Q: The target is LptA, the lipopolysaccharide transport periplasmic protein of Pseudoalteromonas: MTNKTIYKKRFIIAALALISSFNIHAKELIGKVSISADTQQADLKRNIVIFKNNVDINHTDRNIKADLLEVHRRTELGKEKQILIATGNPATFSGKLKDGSPVTASATNIRYDVKAGTLTFKGNAKINQSGQSMSAKTIVYDHLKELITAKKDKDSDQRVHTVLTPVKKETPPVKNEEKNKIGNH

The starting binder is a nanobody, numbered sequentially: QVQLQESGGGLVQPGGSLRLSCAASGLTYGAYSMSWYRQAPGKERELVATTFTTTNFIQYADSVKGRFTISRDNAKNTVSLQMNSLKPEDTAVYYCNLEIFGRKGSPDYWGQGTQVTVSS

Backbone model:
Amino acid sequence: MTNKTIYKKRFIIAALALISSFNIHAKELIGKVSISADTQQADLKRNIVIFKNNVDINHTDRNIKADLLEVHRRTELGKEKQILIATGNPATFSGKLKDGSPVTASATNIRYDVKAGTLTFKGNAKINQSGQSMSAKTIVYDHLKELITAKKDKDSDQRVHTVLTPVKKETPPVKNEEKNKIGNH
Amino acid sequence: QVQLQESGGGLVQPGGSLRLSCAASGLTYGAYSMSWYRQAPGKERELVATTFTTTNFIQYADSVKGRFTISRDNAKNTVSLQMNSLKPEDTAVYYCNLEIFGRKGSPDYWGQGTQVTVSS
Repeated sequence: MTNKTIYKKRFIIAALALISSFNIHAKELIGKVSISADTQQADLKRNIVIFKNNVDINHTDRNIKADLLEVHRRTELGKEKQILIATGNPATFSGKLKDGSPVTASATNIRYDVKAGTLTFKGNAKINQSGQSMSAKTIVYDHLKELITAKKDKDSDQRVHTVLTPVKKETPPVKNEEKNKIGNH
Repeated sequence: QVQLQESGGGLVQPGGSLRLSCAASGLTYGAYSMSWYRQAPGKERELVATTFTTTNFIQYADSVKGRFTISRDNAKNTVSLQMNSLKPEDTAVYYCNLEIFGRKGSPDYWGQGTQVTVSS
């Protein structure tokens, strides 16, 4: 009995260690969000993780690059919460709409509420979609609703600014195929 | 160039309080941390407290937890250290440090130090 008990303890400890090693990478702890950085530092009591330098965050077709990332993993009641607060010079975002068209943005600070699907860009915030760009102190992108809201803060000098870039008229594809058929001379 | 200016050091009795302040100038922008270190005579420099640009993540040395509080004013790029219940072993030169995060190898900057002396 004692020999079998000791053997079981050692086997269980090894299995627990393997399970612990399997969960060390932040990618699995933050659901389907993958995070790479040079250095990681965690406050387990407050459920906060800090990632320092060369931060690269991937979630489905969305990417954020930054210099510093704070991840809030749980609420005060212990429920799953994934709030990512990225800072950079600038921090950058790229993603896609449902039709596959790209959305890009930059700001000093990017707050990603993963569950809500909401990104908040603050500090020289710029967002670009299909040749249209917007600049404001705060821009909110709701990825699920595909809604972009730009706001001037009450006491800020930075106003909402929109630039429309003329789209080059699509040329008929026959021209390029005719040129190829004729050859280069 | 980034420069750090410390203030608030001095002589206090045991059980007393001091508030240190560190203001950063020439900081254009970025992700950074601001920290307090201290060095007592004949000892190595040690971390006292750290805070970050946009986070509530705060780190304290075990010897100061519950007695010291670090805070920051992002608009002024200033960090403060409220030191309560001071003990003779808190006597040291206190240094402000700023570390910038990014691709440039994370340069850091140091203040000149401010003397804190806890003595009856």

A: Every structure and effect on binding described here is computed, not measured.

Q: In CDR2, the binder's F52 rests against target I50, K52 and L68. Does F52->Y improve complementarity?

A: Yes, predicted binding improves. Tyrosine keeps that packing and adds a hydrogen bond to target K52, which probably explains the gain. Binder N56 also bonds to target H72. The edit stays.

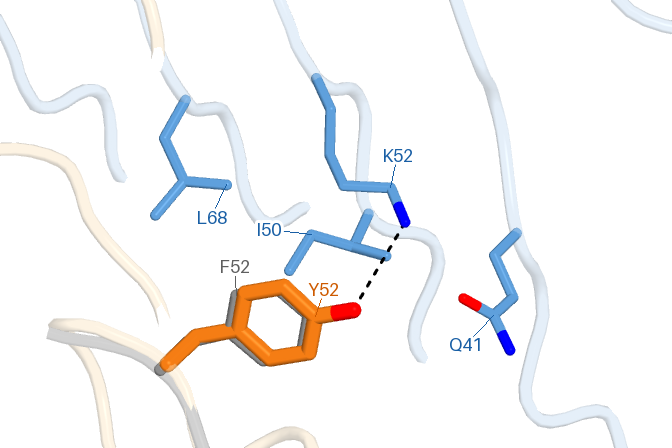
F52->Y beside target I50, K52 and L68, with the old side chain gray, the new one orange and target residues blue. In every panel, a dashed line is a polar contact in that particular model; the discussion ignores those that don't recur across predictions.

Q: Binder P107, in CDR3, has no lasting target contact. If we make P107->L, do we lose predicted affinity?

A: No, we gain it, and the edit is kept. Leucine makes no lasting contact either, but the pose moves and binder G102 forms a backbone hydrogen bond with target N54, while N56 leaves target H72. Removing proline's constraint may let the loop settle differently.

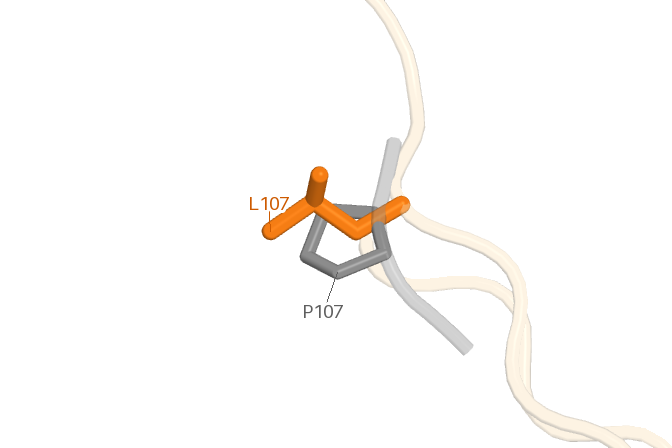
P107->L, with no target residue close enough to draw.

Q: Binder F101, in CDR3, lies against target K52, N53, D67 and L68. Should I expect F101->H to boost binding?

A: No, expect a steep decline. The pose shifts and packing against target N53 disappears. The smaller, more polar ring probably fills this site poorly.

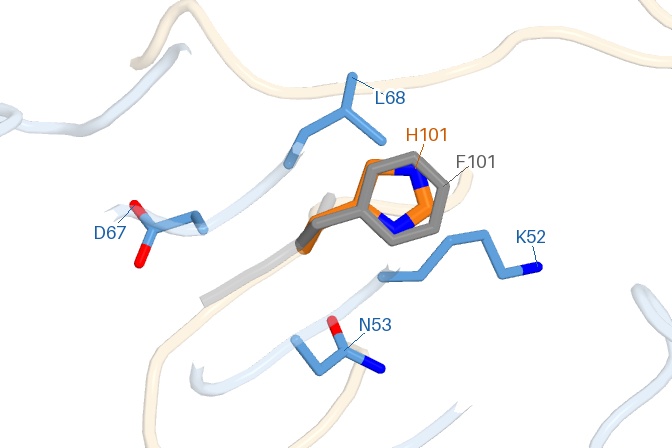
F101->H near target K52, N53, D67 and L68.

Q: Binder E99 has no stable contact, while R103 forms a salt bridge with target D67 and hydrogen-bonds to the backbone of K65, A66 and P90. Do E99->Q and R103->E improve the fit?

A: No, predicted binding worsens greatly, and the binder cannot be placed reliably. Glutamate near target D67 could be repelled, but the two edits are not separated.

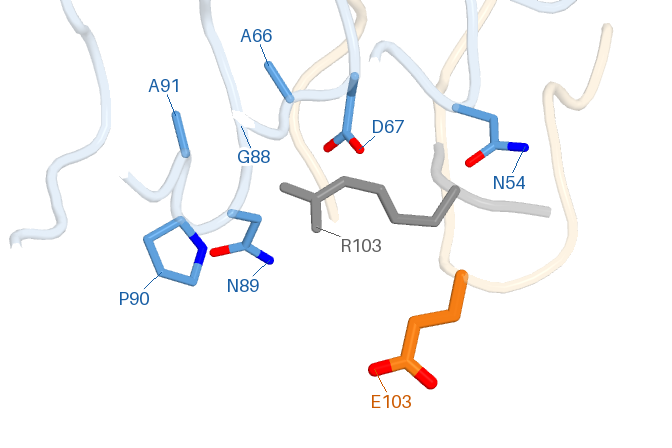
R103->E with target A66, D67 and P90.

Q: In CDR1, binder Y29 packs against target G88 and N89 and hydrogen-bonds to D67 and N89's backbone. Binder G102 bonds through its backbone to target N53 and N54, and G105 grazes target D38 and N53. With Y29->L, G102->K and G105->N, do we lose affinity?

A: Yes, predicted affinity falls sharply. In a shifted pose, L29 only brushes target N89, K102 keeps the N53 bond but loses N54, and N105 skims N53. Replacing flexible glycines may strain CDR3, though no single edit can be blamed.

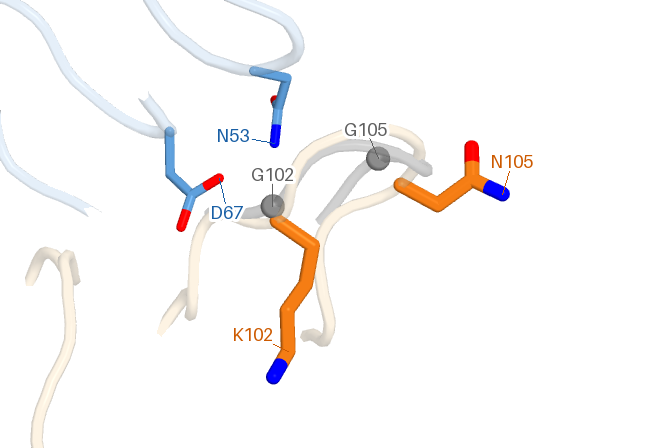
G102->K and G105->N near target N53 and D67.

Q: Binder Y52 packs against target I50, K52 and L68 and bonds to K52, while R103 pairs with target D67. Should I expect a boost from Y52->I with R103->E?

A: No, expect a large decline. The pose changes, I52 keeps target I50 and L68 but loses K52, and E103 lacks arginine's salt bridge and bonds to the backbone. Either loss could matter.

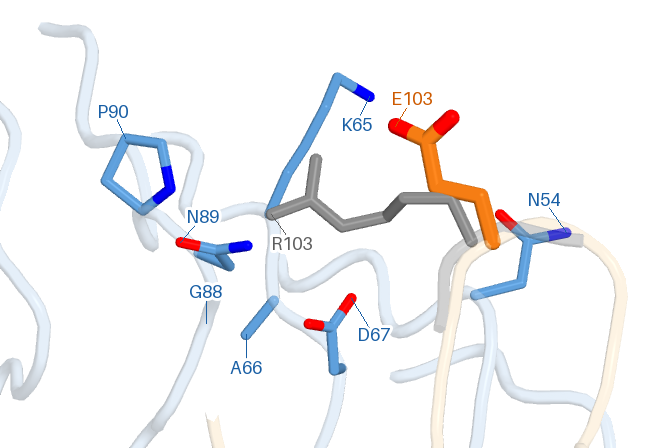
R103->E beside target K65, A66, D67 and P90.

Q: Binder Y29 contacts target D67, G88 and N89. Does Y29->N improve complementarity?

A: No, predicted binding is essentially unchanged, so Y29 stays. Asparagine only grazes target N89, suggesting that tyrosine's contacts contribute little overall.

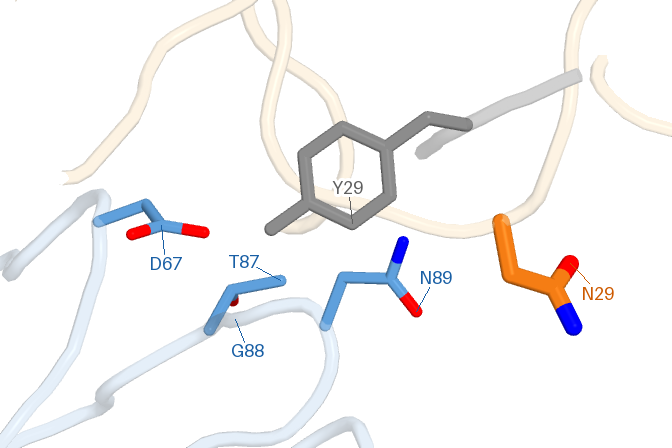
Y29->N near target D67, G88 and N89.

Q: If we make F101->V, replacing the ring against target K52, N53, D67 and L68, do we lose affinity?

A: Yes, modelled affinity drops heavily. Like histidine, valine loses target N53 and the pose moves. Binder G102 also loses its bond to target N54, and a new salt bridge from binder E99 to target K52 does not compensate. Hydrophobicity alone seems insufficient here.

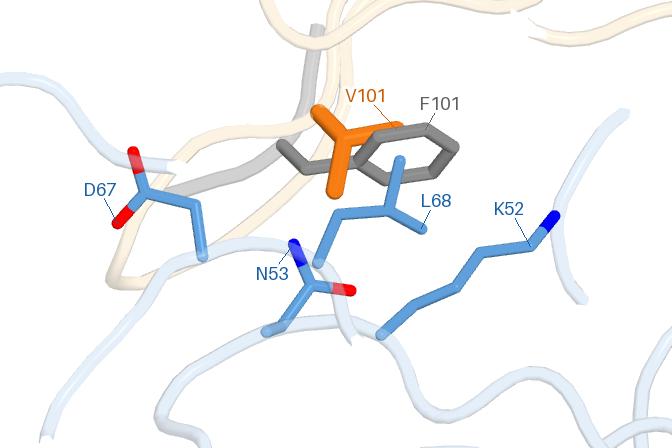
F101->V among target K52, N53, D67 and L68.

Q: At that same site, should I expect F101->Y to boost binding?

A: No, expect little change, and F101 remains. Tyrosine touches the same target residues, including N53, suggesting that the six-membered aromatic ring is what counts.

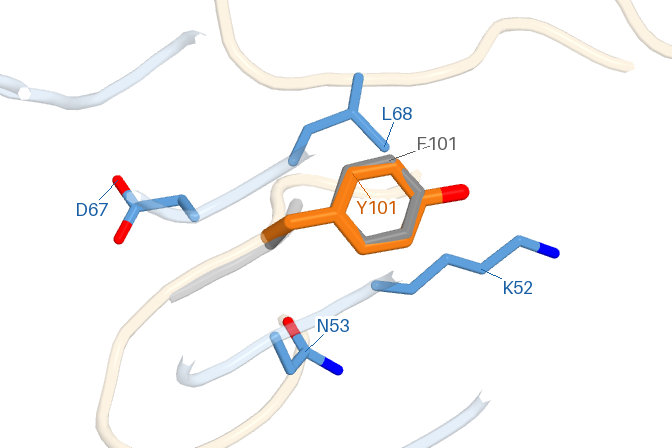
F101->Y against target K52, N53, D67 and L68.

Q: Binder G105 lightly touches target D38 and N53. Does G105->L improve the fit?

A: No, predicted binding is much worse. Leucine finds no lasting contact, the pose shifts, and binder G102 and R103 lose their bonds to target N54 and A66, respectively. Glycine probably permits a loop shape that leucine disrupts.

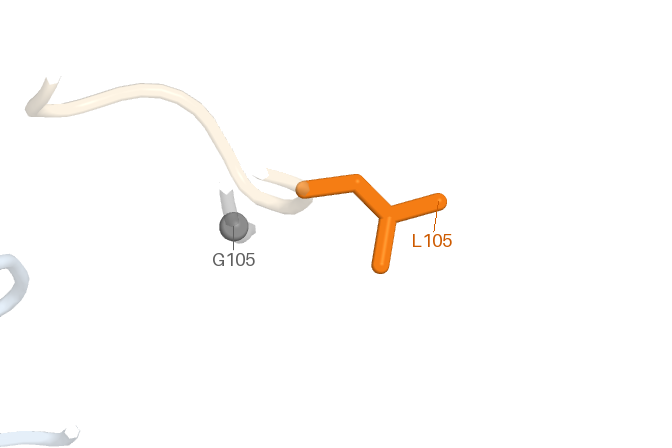
G105->L, with no target residue within drawing range.

Q: Binder R103 engages target D67 and the backbone of K65, A66 and P90. With R103->F, do we lose affinity?

A: Yes, the predicted loss is large, and no reliable pose emerges. This edit isolates position 103: phenylalanine has bulk, but lacks the positive charge and hydrogen-bond donors this pocket appears to need.

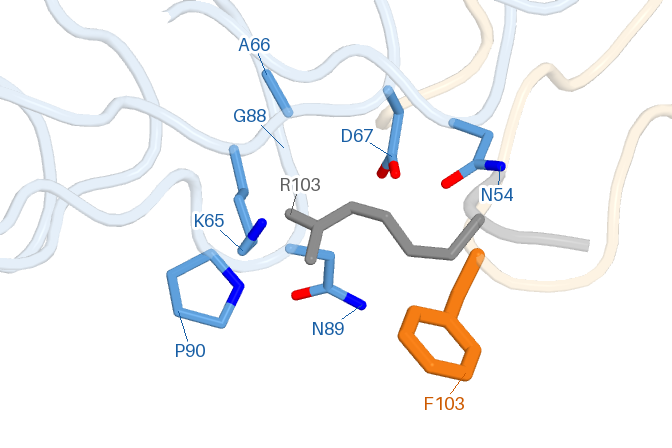
R103->F with target K65, A66, D67 and P90.

Q: Binder G30 brushes target T87, F57 packs against target D43, I48 and I50, and binder D108 has no stable contact. Should I expect G30->S, F57->Y and D108->N to boost binding?

A: Yes, a boost is predicted, and all three join the best design so far. Y57 keeps its packing, adds target R46 and hydrogen-bonds to D43. S30 makes only glancing contacts, and N108 no lasting ones. Tyrosine's hydroxyl is a plausible contributor, but its effect is not isolated.

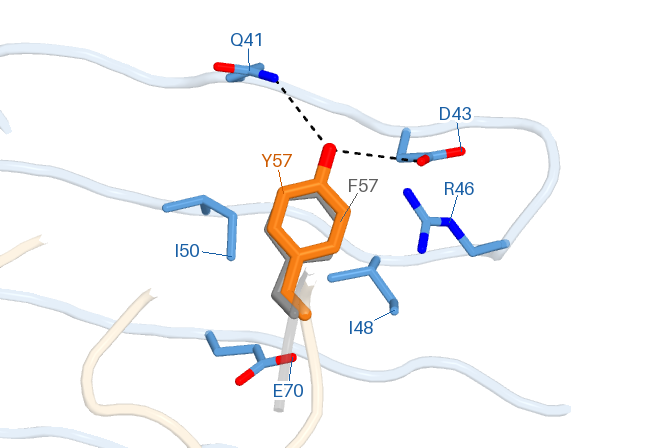
F57->Y beside target D43, R46, I48 and I50.

Q: Binder K104 just grazes target N54. Does K104->S improve complementarity?

A: No, computed binding is about the same, so K104 stays. Serine makes no steady contact, and lysine apparently offers little to lose.

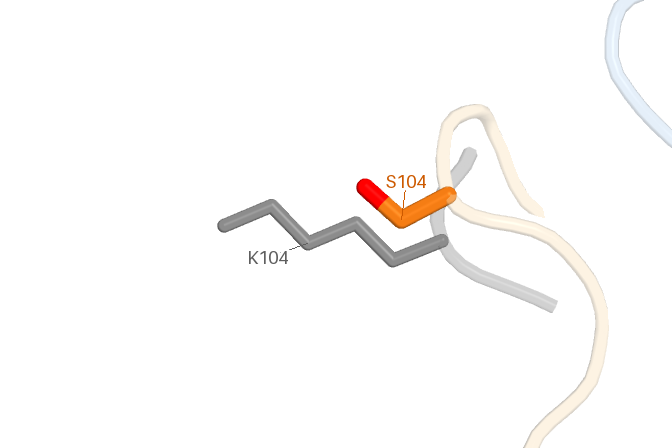
K104->S, with no target residue near enough to show.

Q: Binder A31 sits against target D67 and T87, and S106 hydrogen-bonds to target N53. With A31->N and S106->G, do we lose affinity?

A: No, predicted affinity roughly holds, though neither edit is adopted. The pose shifts, N31 bonds to target T87, and G106 gives up the N53 bond. Binder Y29 gains hydrogen bonds while Y52 loses its own, so the changes may cancel.

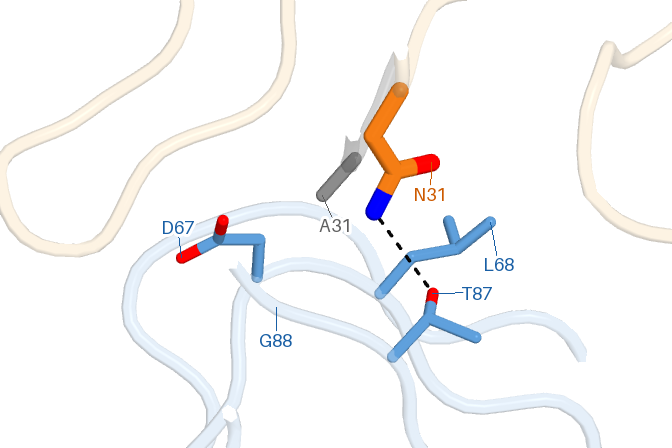
A31->N near target D67, L68 and T87.

Q: In CDR2, binder T54 hydrogen-bonds to target E70. Should I expect T54->G to boost binding?

A: No, expect no real change, and T54 stays. Glycine only skims target I85, T87 and N109, so the E70 bond seems dispensable.

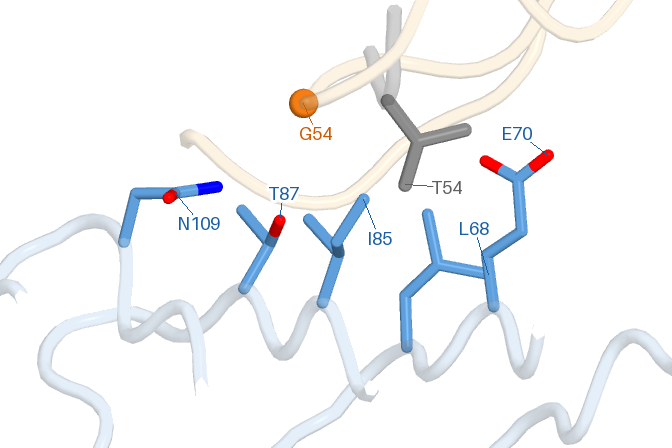
T54->G near target E70, I85, T87 and N109.

Q: Binder T53 brushes target L68 and T87, and F101 packs against target K52, N53, D67 and L68. Do T53->S and F101->Y improve the fit?

A: Yes, predicted binding improves, and both are kept. S53 brushes only target L68, and Y101 retains phenylalanine's partners. F101->Y alone was neutral in an earlier design, so the gain may involve T53->S or the combination. The contacts do not explain it.

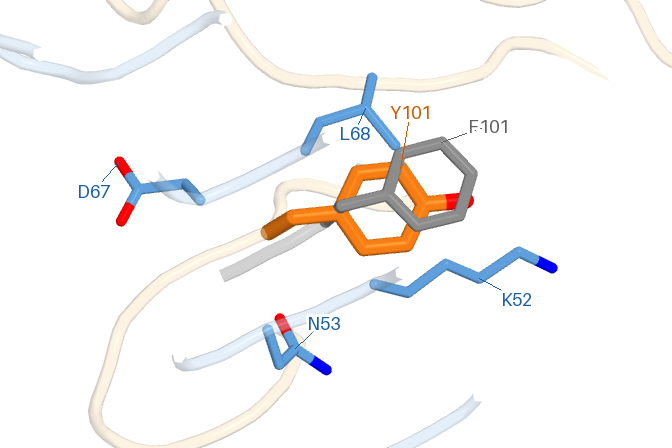
F101->Y beside target K52, N53, D67 and L68.

Q: Which design is best overall?

A: The one carrying G30->S, F52->Y, T53->S, F57->Y, F101->Y, P107->L and D108->N. Its modelled interface is confident, and it is predicted to bind far better than the start.

Its sequence is: QVQLQESGGGLVQPGGSLRLSCAASGLTYSAYSMSWYRQAPGKERELVATTYSTTNYIQYADSVKGRFTISRDNAKNTVSLQMNSLKPEDTAVYYCNLEIYGRKGSLNYWGQGTQVTVSS

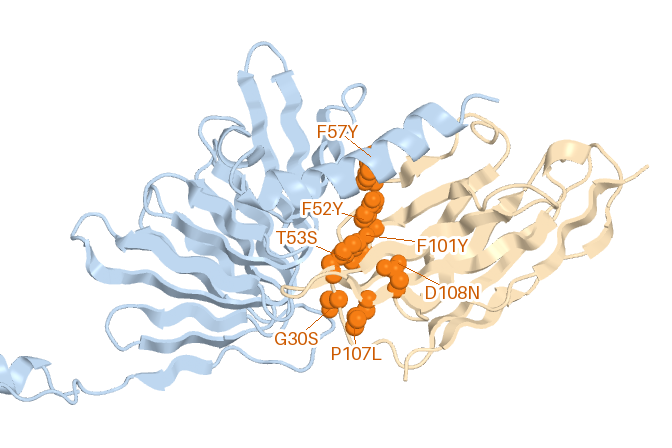
The final complex, with the target pale blue, the binder pale orange and side chains that differ from the start as orange spheres.

Q: What does this target want from a binder?

A: The predictions favor aromatic rings over its strands, with polar partners nearby: tyrosine at binder 52 against target I50, K52 and L68, tyrosine at 57 by target D43, I48 and I50, and phenylalanine or tyrosine at 101 across target K52, N53, D67 and L68.

They also favor a CDR3 whose backbone bonds to target N53 and N54, with glycine at 105, probably glycine at 102, and leucine over proline at 107. Arginine is preferred at 103, although its salt bridge to target D67 is not a steady feature of the final model. Binder positions 29, 54 and 104 look more tolerant.

The predictions argue against histidine or valine at 101, leucine at 105, and phenylalanine or probably glutamate at 103.